Q: How can a small helical binder cover a surface where greasy and aromatic side chains lie among charged and polar ones? The target is pyroglutamyl-peptidase I from Candidatus Fermentithermobacillaceae.

Target: MEEKLLLTGFEPFGGDKINPSGEVAKSLDGAEIGGYQVVSRVLPVEWGTARDLMERFIDEVDPLIILSLGLSAGRAEISVEKVAINYTGKGKDNRGNVSERNYIIENGPAAYFATIPAEEVVEELNKKGIPARLSLTAGAYLCNYVFYSACHHVNSRGKRALVGFIHVPALPEMVAGKGQSVPSMHVDLIRNAVISALETGIRSLTNCG

Starting binder: SQDEAYERLLEEMDDADGNIEEAIAILEEAMDKGMSPERILVLALVFNAQNDDEFFSDEELLELIEQ

Modelled complex:
């Protein structure tokens, strides 16, 4: 059995031509980190479909760590998410659809906490000079939706994978020339942050097992 | 039941649409009914998501999940 890590990002949304979460995830596909192979997937910004694909990717890859990435435009730091909530807001997805209900899993737990060591990930990033903060909300859109769905799938199926979510800033090319001061982070720094998060997660696996 | 009360409060918070007076009343009822810290946290996070600001601070939210 090959030991694998599942890394996901999102397709572009909101008129953007790129999404750094998808670009970074793709750039790490096939990489070996700490003896584990990274398997990357890009998720659609679509209610229903994103959950179905996430569940399918988890089952097919059978990873020891699931790390999902999303864009959080306007933030200057890497945001390591602590909590996924069983709630969907009223935002339209890339097909123009609104979620049919305000919950993700009917009668599911109200929240899941990340099982990747989120606080240690933040600490290690800051030690490396990569600005990072712990975040208590992944929002109420597709990022939280996928985060909660992954946590629930792992828990309900009795899997032992660690689950985490990281919001990344916009890329400089996404904000250049927009006439407003919008923070950005170079793609290389974002990629290094993701590698560091995966390394920290791997250490957590070896310490538990 | 507490499950039915929570589902009602969550729906009320979803419908509050950023109304702070309704949000406070919902949270007070959740606390009065002895709902779990996770449920109270989720209600607060739903309200934060509706306002595009952090009405409930990270410190307040951390206190809820750490007791």
């Amino acid at each position: 059995m090959e030991e694998k890590l599942l890394l996901t990002g999102f397709e572009p949304f909101g008129g953007d031509k790129i999404n750094p979460s998808g670009e970074v995830a793709k750039s790490l596909d096939g990489a070996e980190i700490g003896g584990y192979q990274v398997v990357s997937r890009v998720l659609p910004v679509e209610w229903g479909t994103a959950r179905d694909l996430m569940e399918r990717f988890i089952d097919e890859v059978d990873p020891l760590i699931i790390l999902s990435l999303g864009l959080s435009a306007g933030r200057a730091e890497i945001s390591v998410e602590k909590v996924a909530i069983n709630y969907t807001g009223k935002g339209k997805d890339n097909r123009g659809n609104v979620s049919e209900r305000n919950y993700i899993i009917e009668n599911g737990p109200a929240a899941y906490f990340a099982t990747i060591p989120a606080e240690e990930v933040v600490e290690e990033l800051n030690k490396k000079g990569i600005p990072a903060r712990l975040s208590l909300t992944a929002g109420a859109y597709l990022c939280n939706y996928v985060f909660y769905s992954a946590c629930h799938h792992v828990n309900s199926r009795g899997k032992r994978a660690l689950v985490g979510f990281i919001h990344v800033p916009a890329l400089p090319e996404m904000v250049a020339g927009k006439g407003q001061s919008v923070p950005s982070m170079h793609v290389d720094l974002i990629r290094n942050a993701v590698i560091s998060a995966l390394e920290t997660g791997i250490r957590s696996l070896t310490n538990c097992g | 039941s507490q499950d039915e009360a929570y589902e009602r409060l969550l729906e009320e918070m979803d419908d509050a649409d950023g109304n702070i007076e309704e949000a406070i009343a919902i949270l007070e009822e959740a606390m009065d009914k002895g709902m779990s810290p996770e449920r109270i946290l989720v209600l607060a996070l739903v309200f934060n998501a509706q306002n595009d600001d952090e009405f409930f601070s990270d410190e307040e939210l951390l206190e809820l999940i750490e007791q």

A: Initially, binder helix 3 lies against the target's Val83, Ile85, Tyr87 and Phe113, all in strands, while helices 1 and 4 reach nearby loops. All structures and binding outcomes here are computed, not measured.

Q: The first step is F55Y+L64I, in a loop and helix 4. Neither residue steadily touches the target. What happens?

A: The modelled interaction gets much stronger, and both replacements stay. Neither new side chain makes steady contact, although binder Asp53 now meets target Thr137. The contacts alone hardly explain so large a gain.

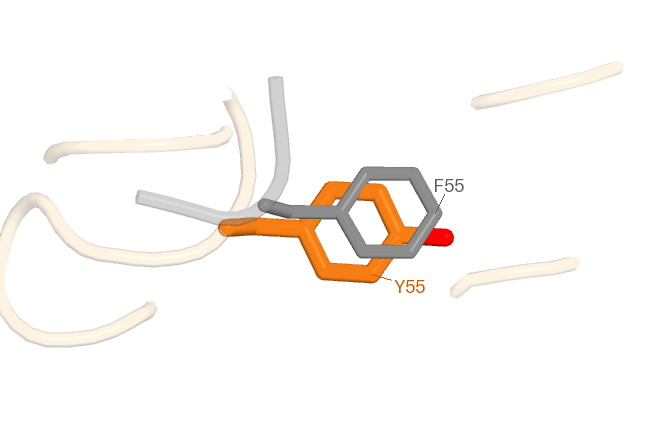
F55Y, with no target residue near enough to draw; close-ups show old side chains gray, new ones orange and target residues blue. The close-ups each come from a single predicted structure, whose polar contacts are dashed; the text follows the consensus of the predictions, so the two can differ.

Q: And D14L+V42Y? Asp14 in helix 1 hydrogen-bonds to target Tyr87 and Asn102 and pairs with Lys90; Val42 in helix 3 touches target Ile85 and Ala110.

A: Predicted binding is about level, so neither is kept. Leu14 loses those links, while Tyr42 adds target Tyr87 and a hydrogen bond to the Asn86 backbone. Gain and loss may cancel.

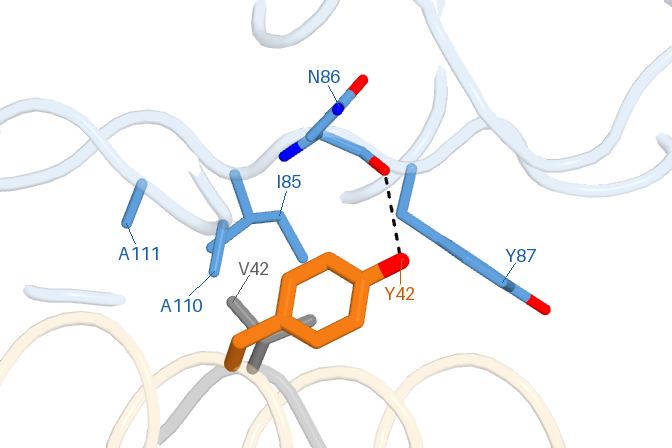
V42Y beside target Ile85, Asn86, Tyr87 and Ala110.

Q: What about Y6E+R39P? Tyr6 in helix 1 rests on target Ala110, which Arg39 in helix 3 grazes.

A: This is predicted to bind far worse, and no reliable placement emerges. Proline may disrupt the helix, or losing the aromatic ring may hurt.

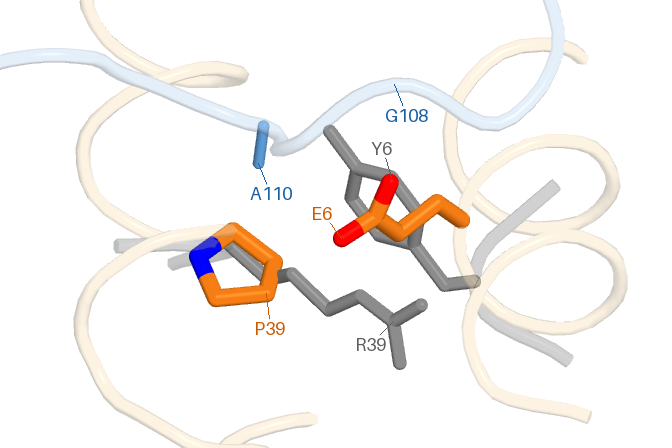
Y6E+R39P overlaid on the earlier pose, near target Gly108 and Ala110.

Q: E38Q+D58E? Glu38 in helix 3 lies against target Phe113, and Asp58 in helix 4 forms a salt bridge with target Arg133.

A: The modelled interaction gets much weaker. Glu58 keeps the bridge, but Gln38 only brushes target Ala110, and binder Asp53 leaves target Thr137. Less coverage of Phe113 or the longer acid could be responsible.

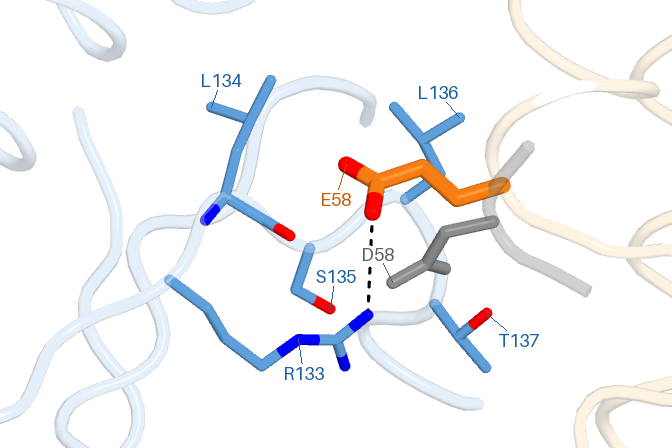
D58E beside target Arg133, Ser135 and Leu136.

Q: How does L10A+V46I fare? Leu10 in helix 1 skims target Tyr87, and Val46 in helix 3 presses against it.

A: It is predicted to diminish binding. Both new residues touch that ring, yet binder Asp14 loses its links to target Lys90 and Asn102. Helix 1 may shift, at a cost that new salt bridges elsewhere fail to repay.

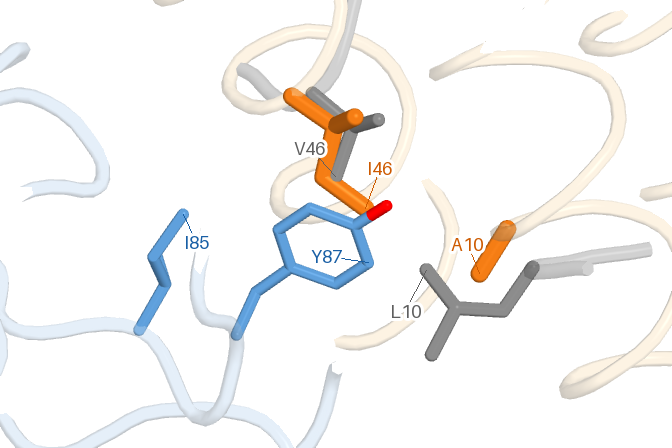
L10A+V46I near target Ile85 and Tyr87.

Q: D14E+N48S lengthens the acid facing target Tyr87, Lys90 and Asn102, and shortens a helix 3 residue that grazes target Thr137. The result?

A: Predicted binding is far worse. Glu14 retains only Tyr87, and Ser48 has no steady partner. Charge alone seems insufficient at 14, though either replacement could contribute.

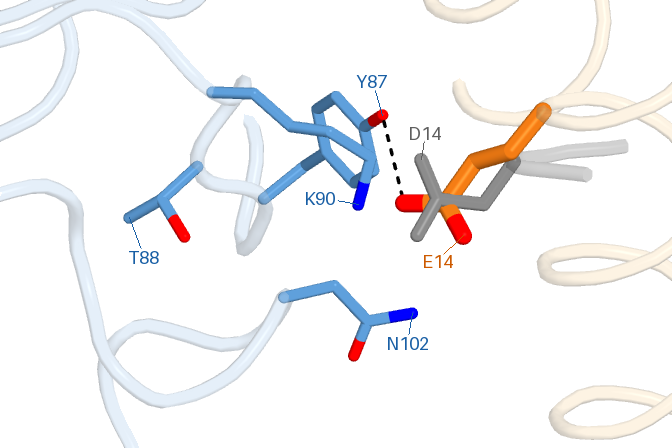
D14E among target Tyr87, Lys90 and Asn102.

Q: V42L+D53N? Val42 sits on target Ile85 and Ala110, and the loop's Asp53 on target Thr137.

A: The pair is predicted to diminish binding sharply. The binder's position becomes uncertain, so contacts cannot tell us why.

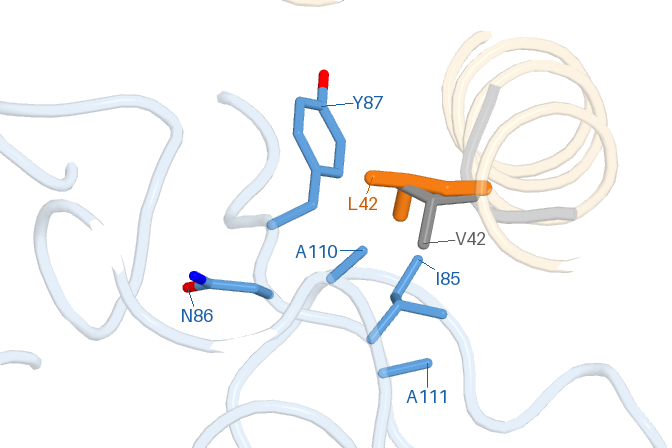
V42L near target Ile85, Tyr87 and Ala110.

Q: What of Y6W+D58E, where Tyr6 touches target Ala110 and Asp58 pairs with target Arg133?

A: Again the modelled interaction is much weaker. Both contacts survive and Glu58 adds target Leu136, but binder Asp53 loses target Thr137. Both D58E steps share that loss, which casts suspicion on the longer acid without isolating it.

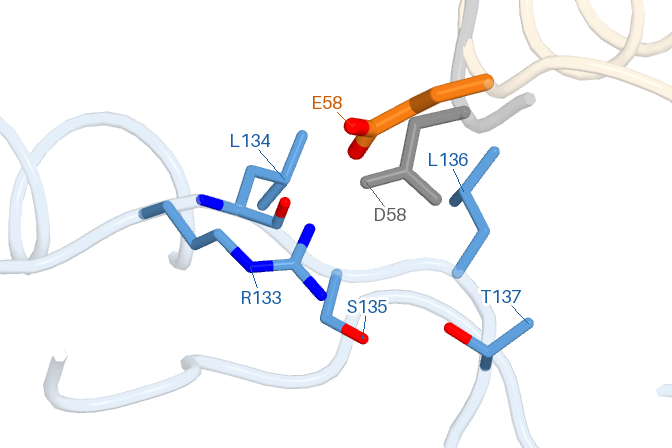
D58E with target Arg133, Leu136 and Thr137.

Q: D14H+N48T returns to the aspartate linked to target Tyr87, Lys90 and Asn102, and the asparagine near target Thr137. What follows?

A: It is predicted to bind worse. His14 touches all three partners but lacks the salt bridge, which may matter. Thr48 still only brushes Thr137.

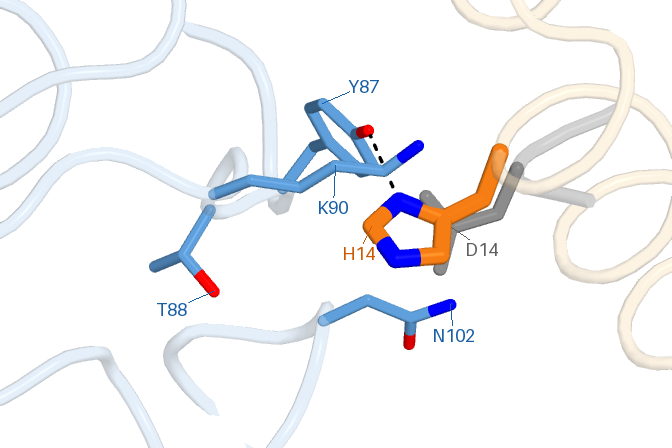
D14H among target Tyr87, Lys90 and Asn102.

Q: And D15N+I65L? Asp15 in helix 1 has no steady partner; Ile65 in helix 4 meets target Phe113.

A: This is predicted to boost binding and becomes the best design so far. Asn15 lightly touches target Lys90, and Leu65 stays on Phe113. Leucine may fit the ring better, but the two effects are inseparable here.

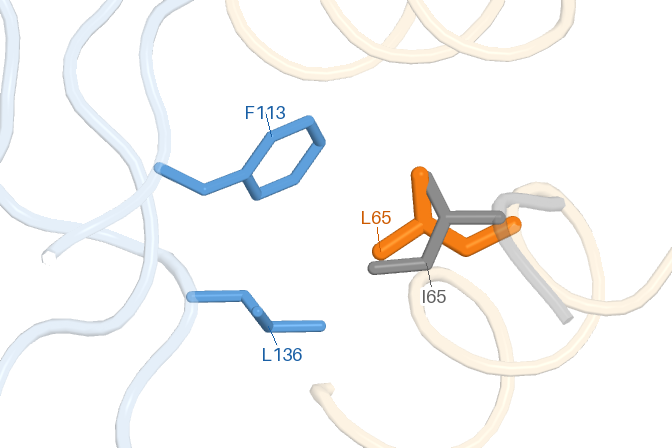
I65L beside target Phe113 and Leu136.

Q: E38S+L41I, both in helix 3? Glu38 contacts target Phe113, and Leu41 target Val83.

A: The modelled interaction gets weaker. Ser38 still reaches Phe113, but Ile41 loses steady contact, suggesting that leucine's branching better suits this spot.

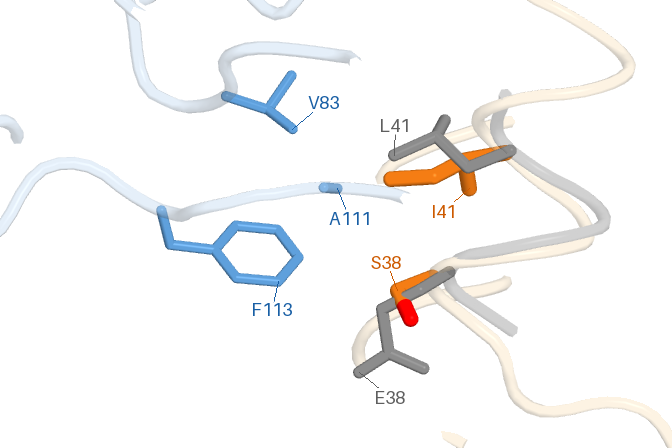
E38S+L41I near target Val83, Ala111 and Phe113.

Q: What does D14S+R39W do? Asp14 holds target Tyr87, Lys90 and Asn102, while Arg39 skims target Ala110.

A: Binding is predicted to be much worse. Trp39 settles against Ala110, but Ser14 keeps only a hydrogen bond to Tyr87. A small neutral residue probably cannot sustain the polar network.

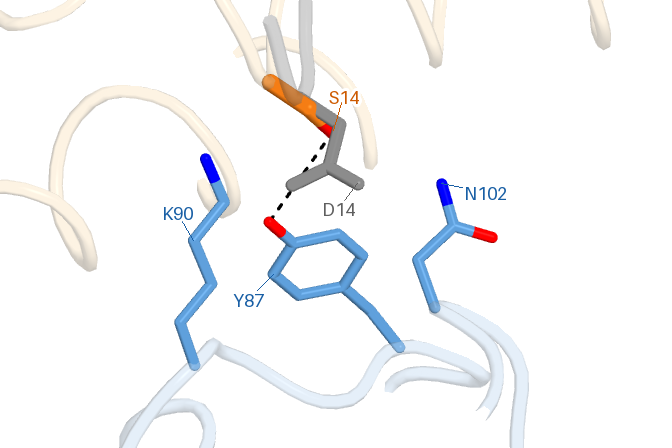
D14S with target Tyr87, Lys90 and Asn102.

Q: D14A+D53G changes that same aspartate and the one on target Thr137. How does it compare?

A: It is predicted to bind far worse. Ala14 merely rests on target Tyr87, and Gly53 has no steady contact. Lost polar bonds and a floppier loop are both plausible causes.

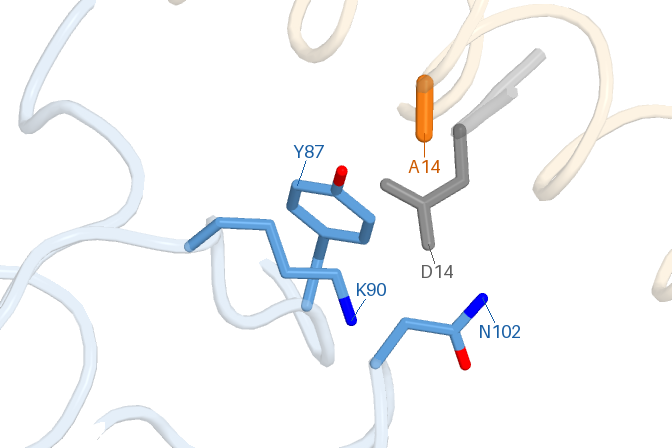
D14A with target Tyr87, Lys90 and Asn102.

Q: E38V+L45I? Glu38 lies on target Phe113, and Leu45, also in helix 3, on target Ile85 and Thr137.

A: The modelled interaction gets stronger, making this the best design so far. Val38 keeps Phe113, Ile45 adds target Val83, and binder Asn48 now hydrogen-bonds to Thr137. These branched, nonpolar side chains may seat the helix more snugly on the hydrophobic strands.

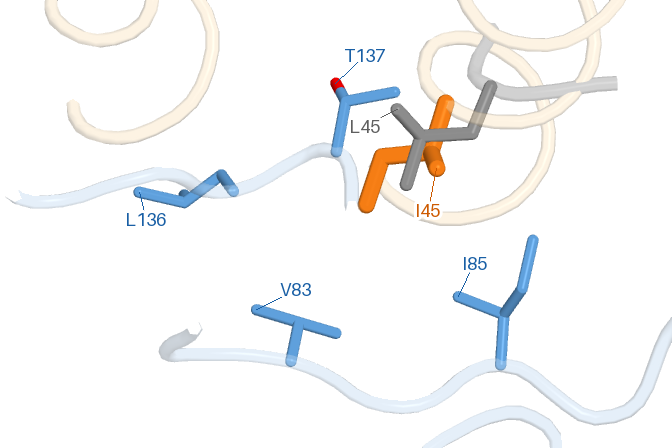
L45I among target Val83, Ile85, Leu136 and Thr137.

Q: Then I45A+N48G? Ile45 spans target Val83, Ile85 and Thr137, and Asn48 bonds to that threonine.

A: Together they are predicted to diminish binding greatly. Ala45 reaches only Ile85, and Gly48 loses contact. They probably leave a gap, and glycine may loosen the helix.

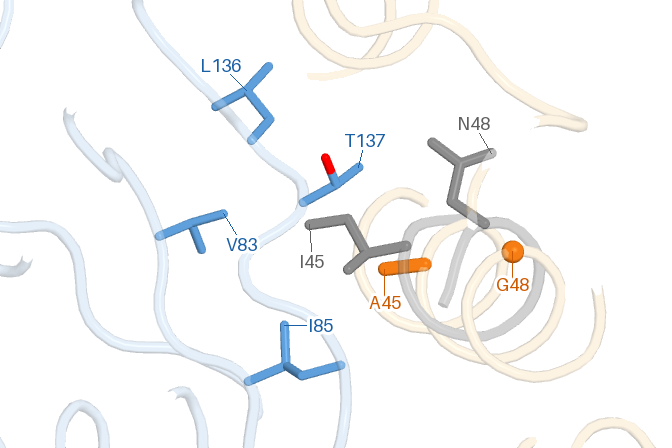
I45A+N48G near target Val83, Ile85 and Thr137.

Q: How about I45E+V46A, changing the same isoleucine and the valine on target Tyr87?

A: The modelled interaction is far weaker. Glu45 retains only target Ile85, Ala46 still touches Tyr87, and binder Asn48 loses target Thr137. Burying a charge against greasy residues is likely costly.

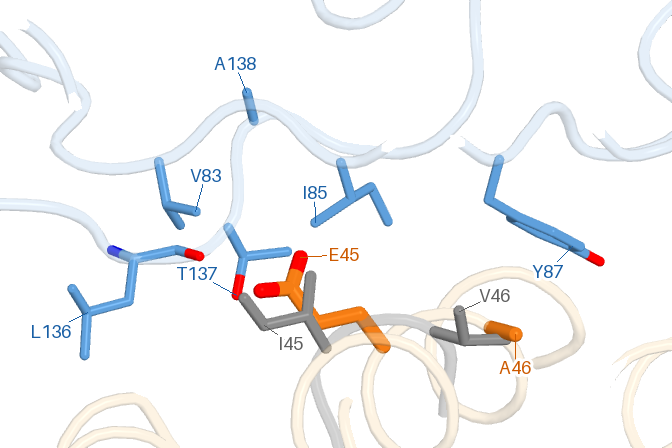
I45E+V46A near target Val83, Ile85 and Tyr87.

Q: And V38T+E54D? Val38 touches target Phe113, and the loop's Glu54 pairs with target Arg133.

A: Predicted binding is essentially unchanged, so neither is adopted. Thr38 only grazes target Ala110, Ala111 and Phe113, while Asp54 trades the bridge for contact with target Thr137. Both positions may be tolerant, or the effects may offset.

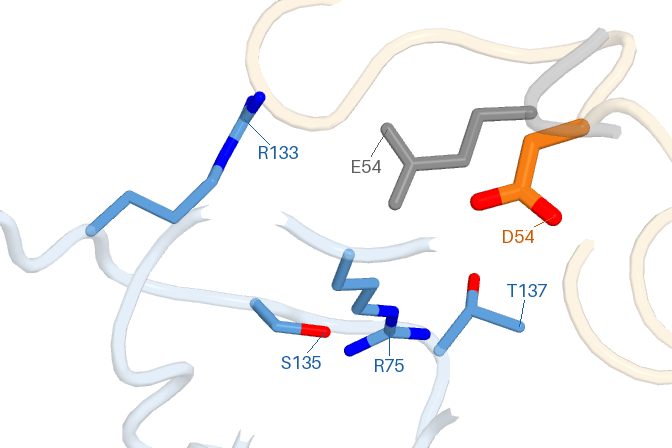
E54D near target Arg75, Arg133, Ser135 and Thr137.

Q: Which design comes out best overall?

A: The one carrying D15N+E38V+L45I+F55Y+L64I+I65L. It is predicted to bind far better than the start, with a confidently modelled interface.

Final binder: SQDEAYERLLEEMDNADGNIEEAIAILEEAMDKGMSPVRILVLAIVFNAQNDDEYFSDEELLEILEQ

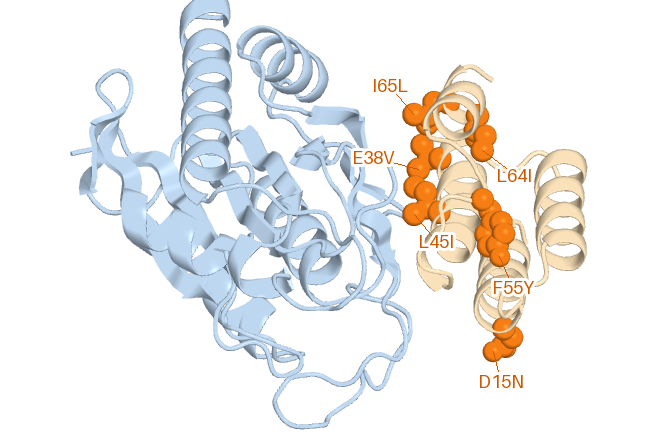
The final complex, with the target pale blue, the binder pale orange and changed side chains as orange spheres.

Q: What does this target want from a binder?

A: The predictions favor a nonpolar core: binder Val38, Leu41 and Leu65 on target Phe113; binder Val42, Ile45 and Val46 across target Val83, Ile85 and Tyr87; and binder Leu61 and Leu62 on target Leu136. Around it they favor short polar side chains, with Asp14 facing target Tyr87 and Lys90, Asn48 facing target Thr137, and Asp58 facing target Arg133. They also favor binder Tyr55 with Ile64, despite no steady target contact.

They disfavor a small or charged residue at binder position 45, a longer acid at 58, proline or glycine in helix 3, and replacing Asp14 without a compensating contact. Since replacements come in pairs, each single-position preference remains an inference.